A phenylalanine one residue from the end of the chain offered an aromatic ring at one edge of the site examined here, on an aspartate racemase from Petrotogaceae. The site also took in a loop near the N-terminus and a helical surface of hydrophobic and charged side chains. All structures were modelled, and the effect of each mutation was inferred from computation rather than measured.

Target sequence: MGPAATVEFLNILITKYPANCDQEYPKIFLLMNPQIPDRNKALFENGENPTPYLKEGLYTLKKWGADFLAVPCNAAHYFIDTFIDELNTPFIHIIEQTIIKAKRISPNGAWIISTLSTRKTNLYGKYARKEDYILFYPDWKLLEDIQKAVDLVKAGNIKESGKRLEPLLKKLWKEKNVPIIAGCTELPLAYKEANLPTDLMISSLEALADGCIDFWLKGLFS

Starting binder, a 64-residue minibinder: MSSKERRYRRFLAQLEEAERILEKNPDERVIVFAKDENGRPIQAFVLNLRQARNLRAAIERILQ

Folding the sequences together gives this model.
């Protein structure tokens, strides 16, 4: 899994937690395994199945004593869903949390922008249906253009990524004036570079962090 | 209204008051308490403005 997304998630989480010194922070078990097989290759390119590696990692964290689990990767949840019921440990699900956050912020729906592979699996659609929430999907040509702009982040061309992304997102808002769900980790970086309104993008990493904080707080009052 | 919801709302009220104080006194900290069903403190929080706002947002999410 991408180490940059994990570091960003941890930064968001630490910022939201009410601690005044190191000793007030909760114990966090972190398993960073970038060698887990590529999720897109496993889905569409006859690549190695990542499920056994994801399962082993989550069981290792459970064995270390984790009270709840989270994985800061949208695409991994396609595979985690095949064994999530077996975990018998609370699992904070990034797709579910993102839909819940989107419904709260924009009850009338949101655009979902994900990788092409994540769109093909209908991962967000499954959870949106459970919440009776409307997702709007860019047409395939527009999604391809958005993906090309976002891929410039991976190439280190962050300024150009934002410049190209801005008009594409404005096209979406002209069609339906609702926020955009960032269903991939590079989109928030391009979005920030485009200097677009922060309240019109819903970050899946921020939604996951909110879900973790809310779970901890519910536990405190239980 | 459930007992747990009442406990959340009492905690929320403390956070709202803490925010009002901290907006006028930004260098200070305010203590708020999470309490059990009997009104006994289970955890104290010493909060600046950012921390109080973050906890209030979390309680509001839970209550929705």

The binder's first helix lay against that phenylalanine, target F221. Its strands reached target L220 and the P18–N20 loop, and its second helix ran from that loop to target R104. Each mutant was compared with the parent, the best design up to that point. All mutations were in the binder.

The first mutant combined K4→E and I59→A. In the first helix, K4 had grazed target F221 and S222, while I59 in the second helix had rested on target L217. The pair was predicted to bind much more weakly. E4 remained peripheral, A59 scarcely reached L217, and binder Q43 left target L220, although binder Y8 gained contact with target K218. Reduced hydrophobic contact may have contributed.

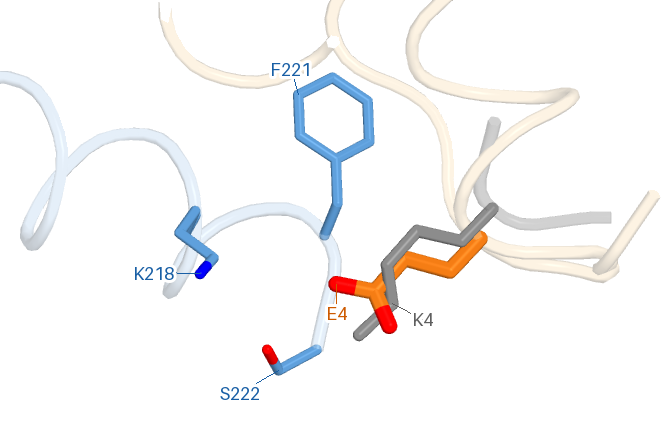
K4→E near target K218, F221 and S222, with the old side chain gray, the new one orange and target residues blue. Only one of the repeated predictions is pictured each time, with dashes for its possible hydrogen bonds; the text follows the consensus of the predictions, so the two can differ.

K4→T and R7→V in the first helix came with R61→L in the second. K4 had been marginal, but R7 had lain against target F221 and hydrogen-bonded to its backbone, and R61 had formed salt bridges with target D210 and D214 beside the like-charged R104. These mutations were predicted to destabilize the complex severely, and the binder could not be placed reliably. Neither valine nor leucine could supply an arginine's polar bonds.

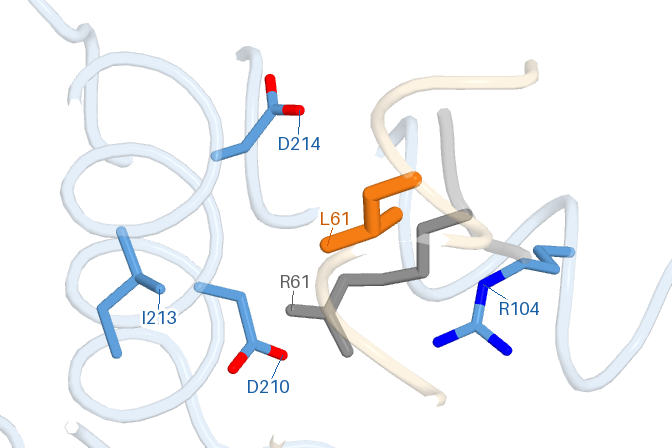
R61→L beside target R104, D210, I213 and D214.

Q43→N and V46→A altered the second strand, and Q51→D the second helix. Q43 had touched target L220, the V46 backbone had bonded to target N20, and Q51 had engaged target P18, A19 and N20. Binding was predicted to diminish sharply, with no dependable model of the complex. Aspartate, being shorter and unable to donate a side-chain hydrogen bond, may have served the loop poorly.

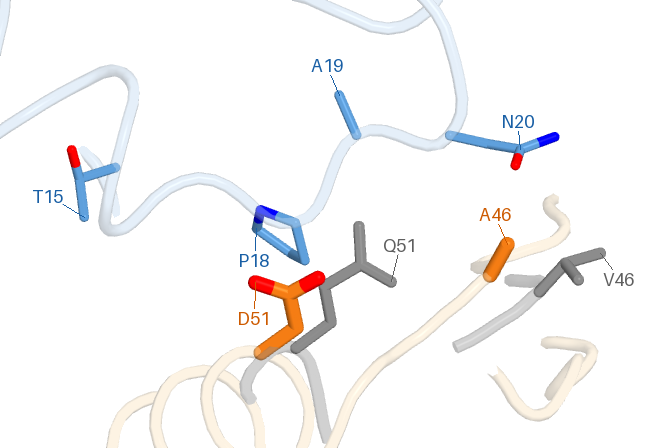
Q51→D and V46→A by target T15, P18, A19 and N20.

K4→M, Y8→W and Q43→W replaced residues that had met target F221 (K4 only lightly) or, for Q43, target L220. The combination was predicted to be very harmful. The binder's placement became uncertain, perhaps because the tryptophans were too bulky.

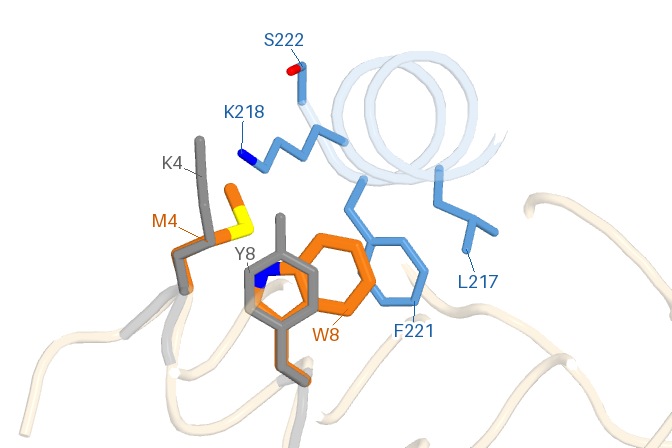
Y8→W and K4→M near target L217, K218, F221 and S222.

Y8→M exchanged the ring lying against target F221 for a flexible chain, while R10→E changed a first-helix residue without steady target contact. This mutant was predicted to be harmless but no improvement, and the parent was retained. M8 still met F221, and binder K4 settled against target K218 and F221, suggesting that position 8 did not need a ring.

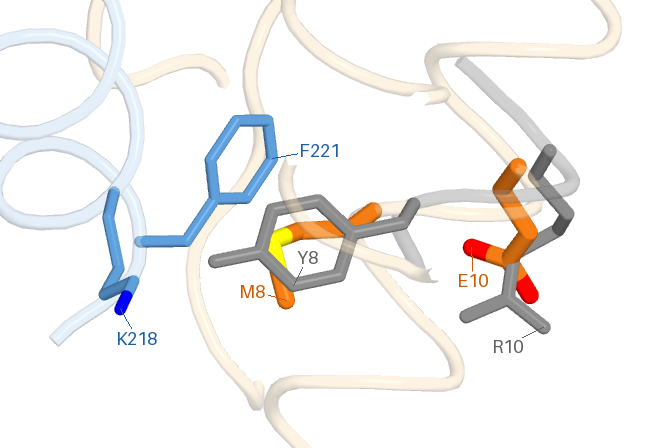
Y8→M and R10→E with target K218 and F221.

K35→R in the first strand accompanied N54→D and R61→M. K35 had brushed target F221, N54 had brushed target T15 and K16, and R61 had paired with the target aspartates. Much weaker binding was predicted, and no reliable arrangement emerged. Methionine's inability to form salt bridges was a plausible cause.

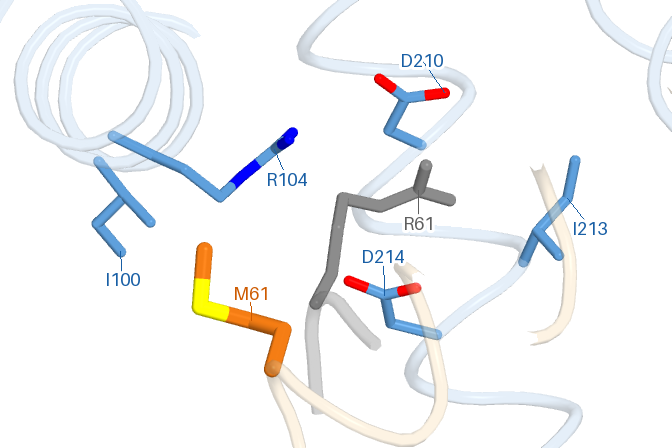
R61→M among target I100, R104, D210, I213 and D214.

Y8→M, at the contact with target F221, was next paired with I31→S, at a first-strand position with no steady target contact. The mutant was predicted to bind more tightly and became the parent. M8 kept the F221 contact and binder K4 joined it, while binder I42 left target L220. S31 made no steady contact either, so the interface did not explain why this pairing outperformed the one with R10→E.

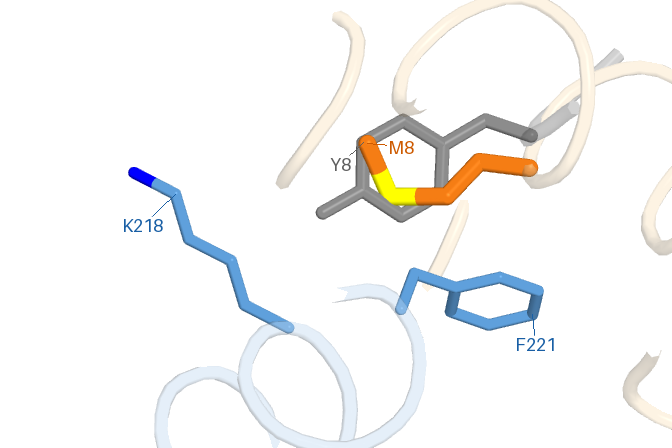
Y8→M beside target K218 and F221.

A34→V, F45→L and R61→K were individually conservative. A34, in the first strand, had touched target F221; F45, in the second, had spanned target P18, W216 and L220; and R61 had bridged D210 and D214. Together they were predicted to destabilize the complex greatly, leaving its geometry unresolved. Lysine preserved the charge, so either arginine's shape mattered or the strand mutations were responsible.

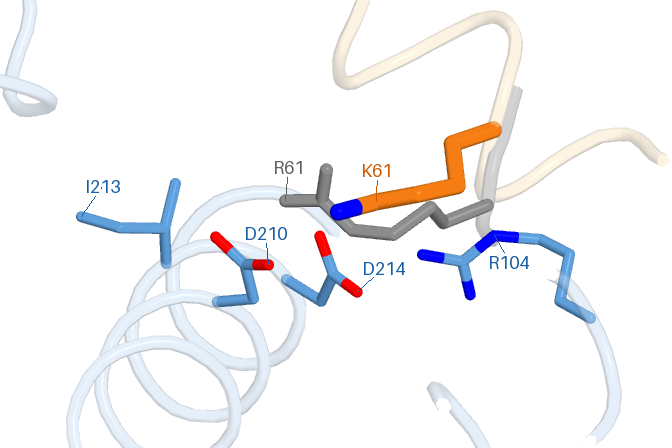
R61→K near target R104, D210, I213 and D214.

K35→Q and A58→T changed light contacts, K35 with target F221 and A58, in the second helix, with target I213, D214 and L217. The pair was predicted to diminish binding substantially. Q35 stayed peripheral, while T58 pressed against the same target helix and binder L55 lost target W216. The branched threonine may have wedged the helices apart.

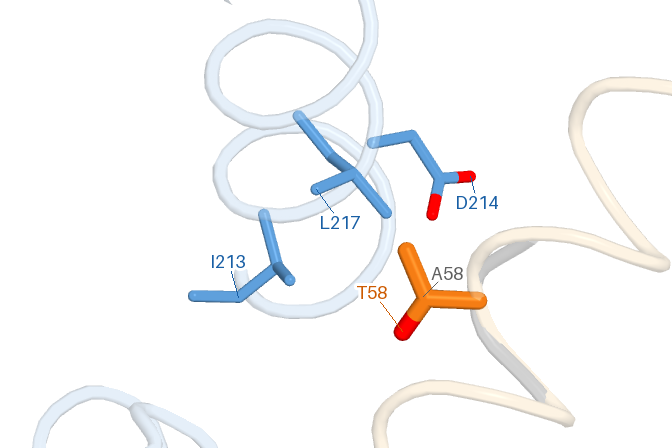
A58→T facing target I213, D214 and L217.

M8→F placed a ring where methionine had met target F221, and F45→I removed the one spanning target P18, W216 and L220. This mutant was predicted to bind far more weakly. F8 reached target K218 as well as F221, but I45 retained only P18, and binder R61 fitted less closely against target D214. Isoleucine probably lacked the breadth to cover the hydrophobic patch.

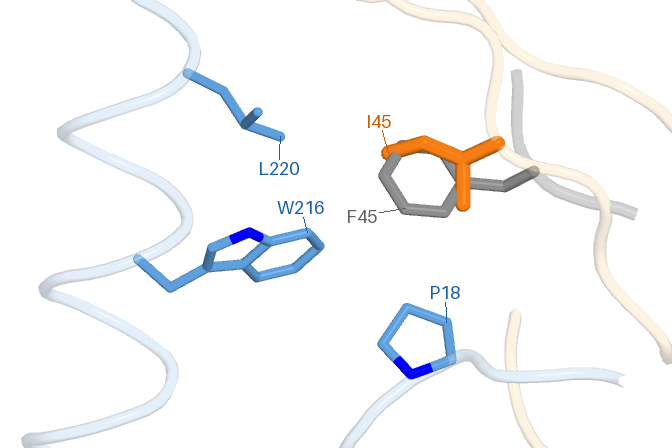
F45→I with target P18, W216 and L220.

K4→E reversed a charge now lying against target K218 and F221. Alongside it, I62→V shortened a second-helix residue touching target D214, L217 and K218. The mutations were predicted to be harmless, without a gain, and were not kept. E4 lay against F221 and S222, and V62 lost only L217, suggesting some tolerance for a smaller hydrophobic residue.

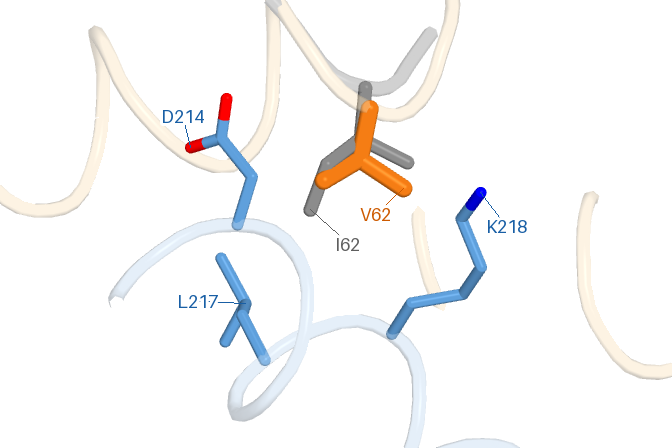
I62→V beside target D214, L217 and K218.

M8→I, at the contact with target F221, came with R50→N and Q51→L in the second helix. R50 and Q51 had hydrogen-bonded to the backbones of target T15 and A19, respectively. The result was predicted to be strongly harmful. I8 kept F221, but N50 lost steady contact, L51 merely leaned on P18 and N20, and binder R29 lost its bond to N20. The loop apparently needed hydrogen-bond partners.

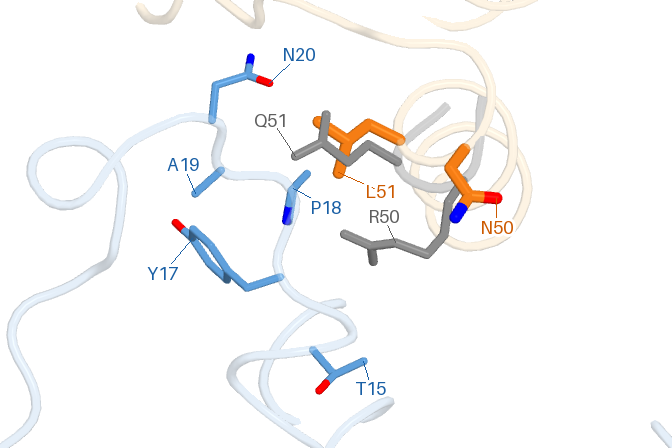
Q51→L and R50→N along target T15, Y17, P18, A19 and N20.

V46→T, R50→Q and I59→K altered residues that had bonded to target N20, bonded to target T15 and rested on target L217, respectively. They were predicted to destabilize the complex markedly, and no trustworthy placement was obtained. Glutamine may have fallen short of T15, or lysine may have suited the hydrophobic L217 poorly.

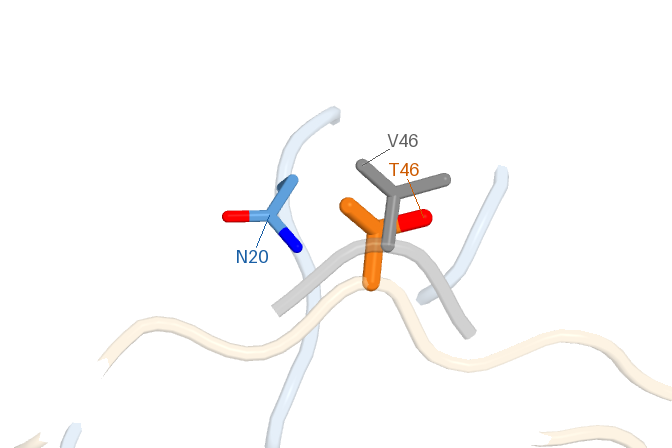
V46→T next to target N20.

K35→Q, at the light contact with target F221, was combined with R61→W, at the salt bridges to target D210 and D214. Binding was predicted to diminish greatly. Q35 remained marginal, W61 lay against target I100 and R104 instead of the aspartates, and binder L55 lost target W216. The aromatic contact seemed a poor substitute for charge pairing, although K35→Q had not been tested alone.

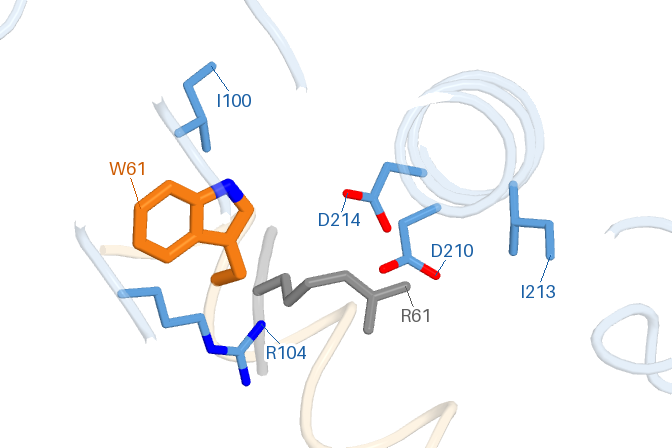
R61→W among target I100, R104, D210, I213 and D214.

R61→A removed the side chain pairing with the target aspartates, while Q64→R changed the terminal residue resting on target R104. Far weaker binding was predicted, with no reliable bound model. An arginine at the terminus apparently could not stand in for R61, and R104 may have repelled it.

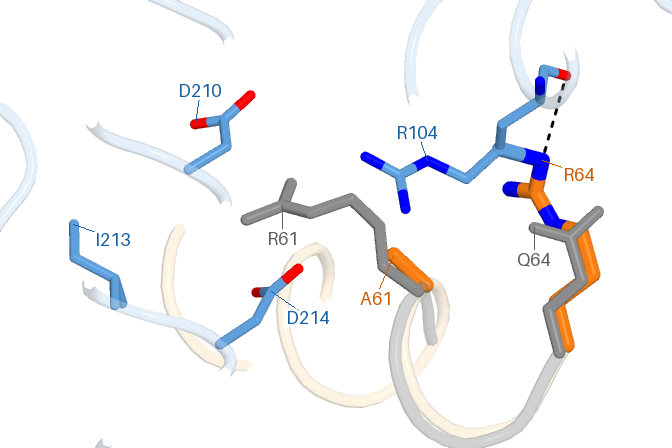
R61→A and Q64→R near target R104, D210, I213 and D214.

K4→E and I59→A were then combined with Q43→K. K4 had lain against target K218 and F221, I59 against target L217, and Q43 only loosely against target L220. This mutant was predicted to boost binding and became the parent. E4 met F221 and S222, K43 settled on L220, and binder M8 and F11 reached L217 as A59 receded from it. The first helix may thus have compensated for the smaller residue. Because the first mutant had also carried K4→E and I59→A, the difference presumably involved K43, the inherited M8 and S31, or both.

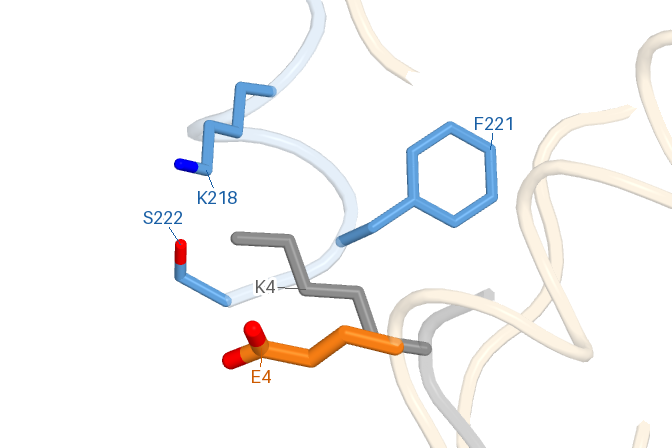
K4→E beside target K218, F221 and S222.

E4→F replaced the residue touching target F221 and S222, and R61→L the one bridging target D210 and D214. The pair was predicted to be highly harmful. F4 met K218 and F221, but L61 touched only target I100. Binder M8 lost L217, Q51 its bond to N20, and L55 its contact with W216, suggesting that removing the salt bridges loosened the wider interface.

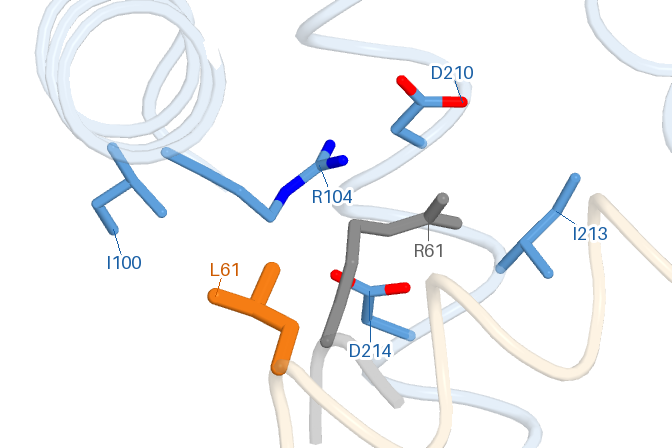
R61→L with target I100, R104, D210, I213 and D214.

M8→I, N54→D and I62→Q were introduced together. M8 had spanned target L217 and F221, N54 had grazed target T15 and K16, and I62 had rested on target D214, L217 and K218. The mutant was predicted to bind much more weakly. D54 stayed peripheral and Q62 bonded to the D214 backbone, but I8, Q62 and binder F11 all lost L217. Uncovering that leucine probably outweighed the new bond.

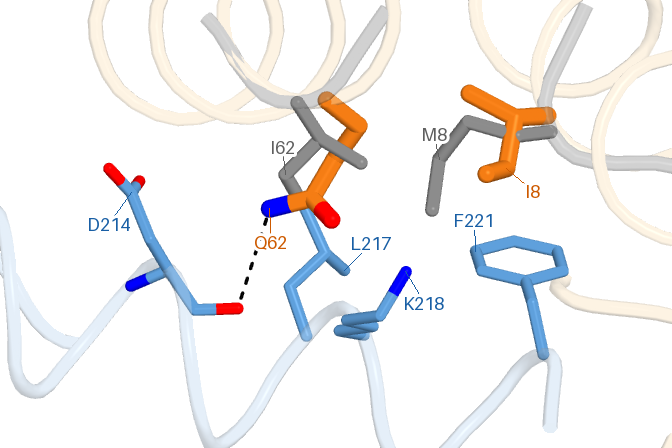
I62→Q and M8→I near target D214, L217, K218 and F221.

The best design overall carried Y8→M and I31→S together with the later K4→E, Q43→K and I59→A. It was predicted to bind far more tightly than the starting binder, with a confidently modelled interface.

Final sequence: MSSEERRMRRFLAQLEEAERILEKNPDERVSVFAKDENGRPIKAFVLNLRQARNLRAAAERILQ

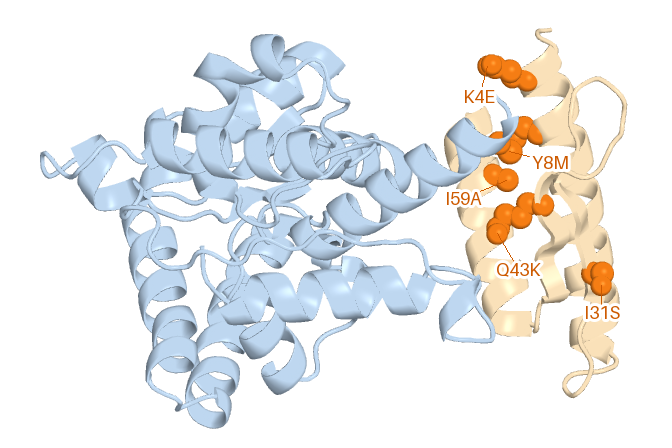
The final complex, with the target pale blue, the binder pale orange and side chains that differ from the start as orange spheres.

The predictions favored arginine at binder position 61, paired with target D210 and D214. Every mutant replacing it fared far worse, though each carried other mutations too. They also favored hydrophobic cover for target L217 and F221, supplied by a flexible M8 and an aromatic F11, with R7 bonding to the F221 backbone and isoleucine or valine at 62 against the target helix. A broad ring at 45 suited target P18, W216 and L220, supported by L55 and K43. The target's T15–N20 stretch was best served by hydrogen bonds from R29, R50, Q51 and the V46 backbone.

Within the limits of these combined mutations, the predictions argued against shortening the polar side chains at 50 and 51 or making 51 hydrophobic, against a smaller aliphatic residue at 45 or a polar one at 62, and against added bulk at 58. Alanine at 59 was favored only in a design where other side chains covered L217.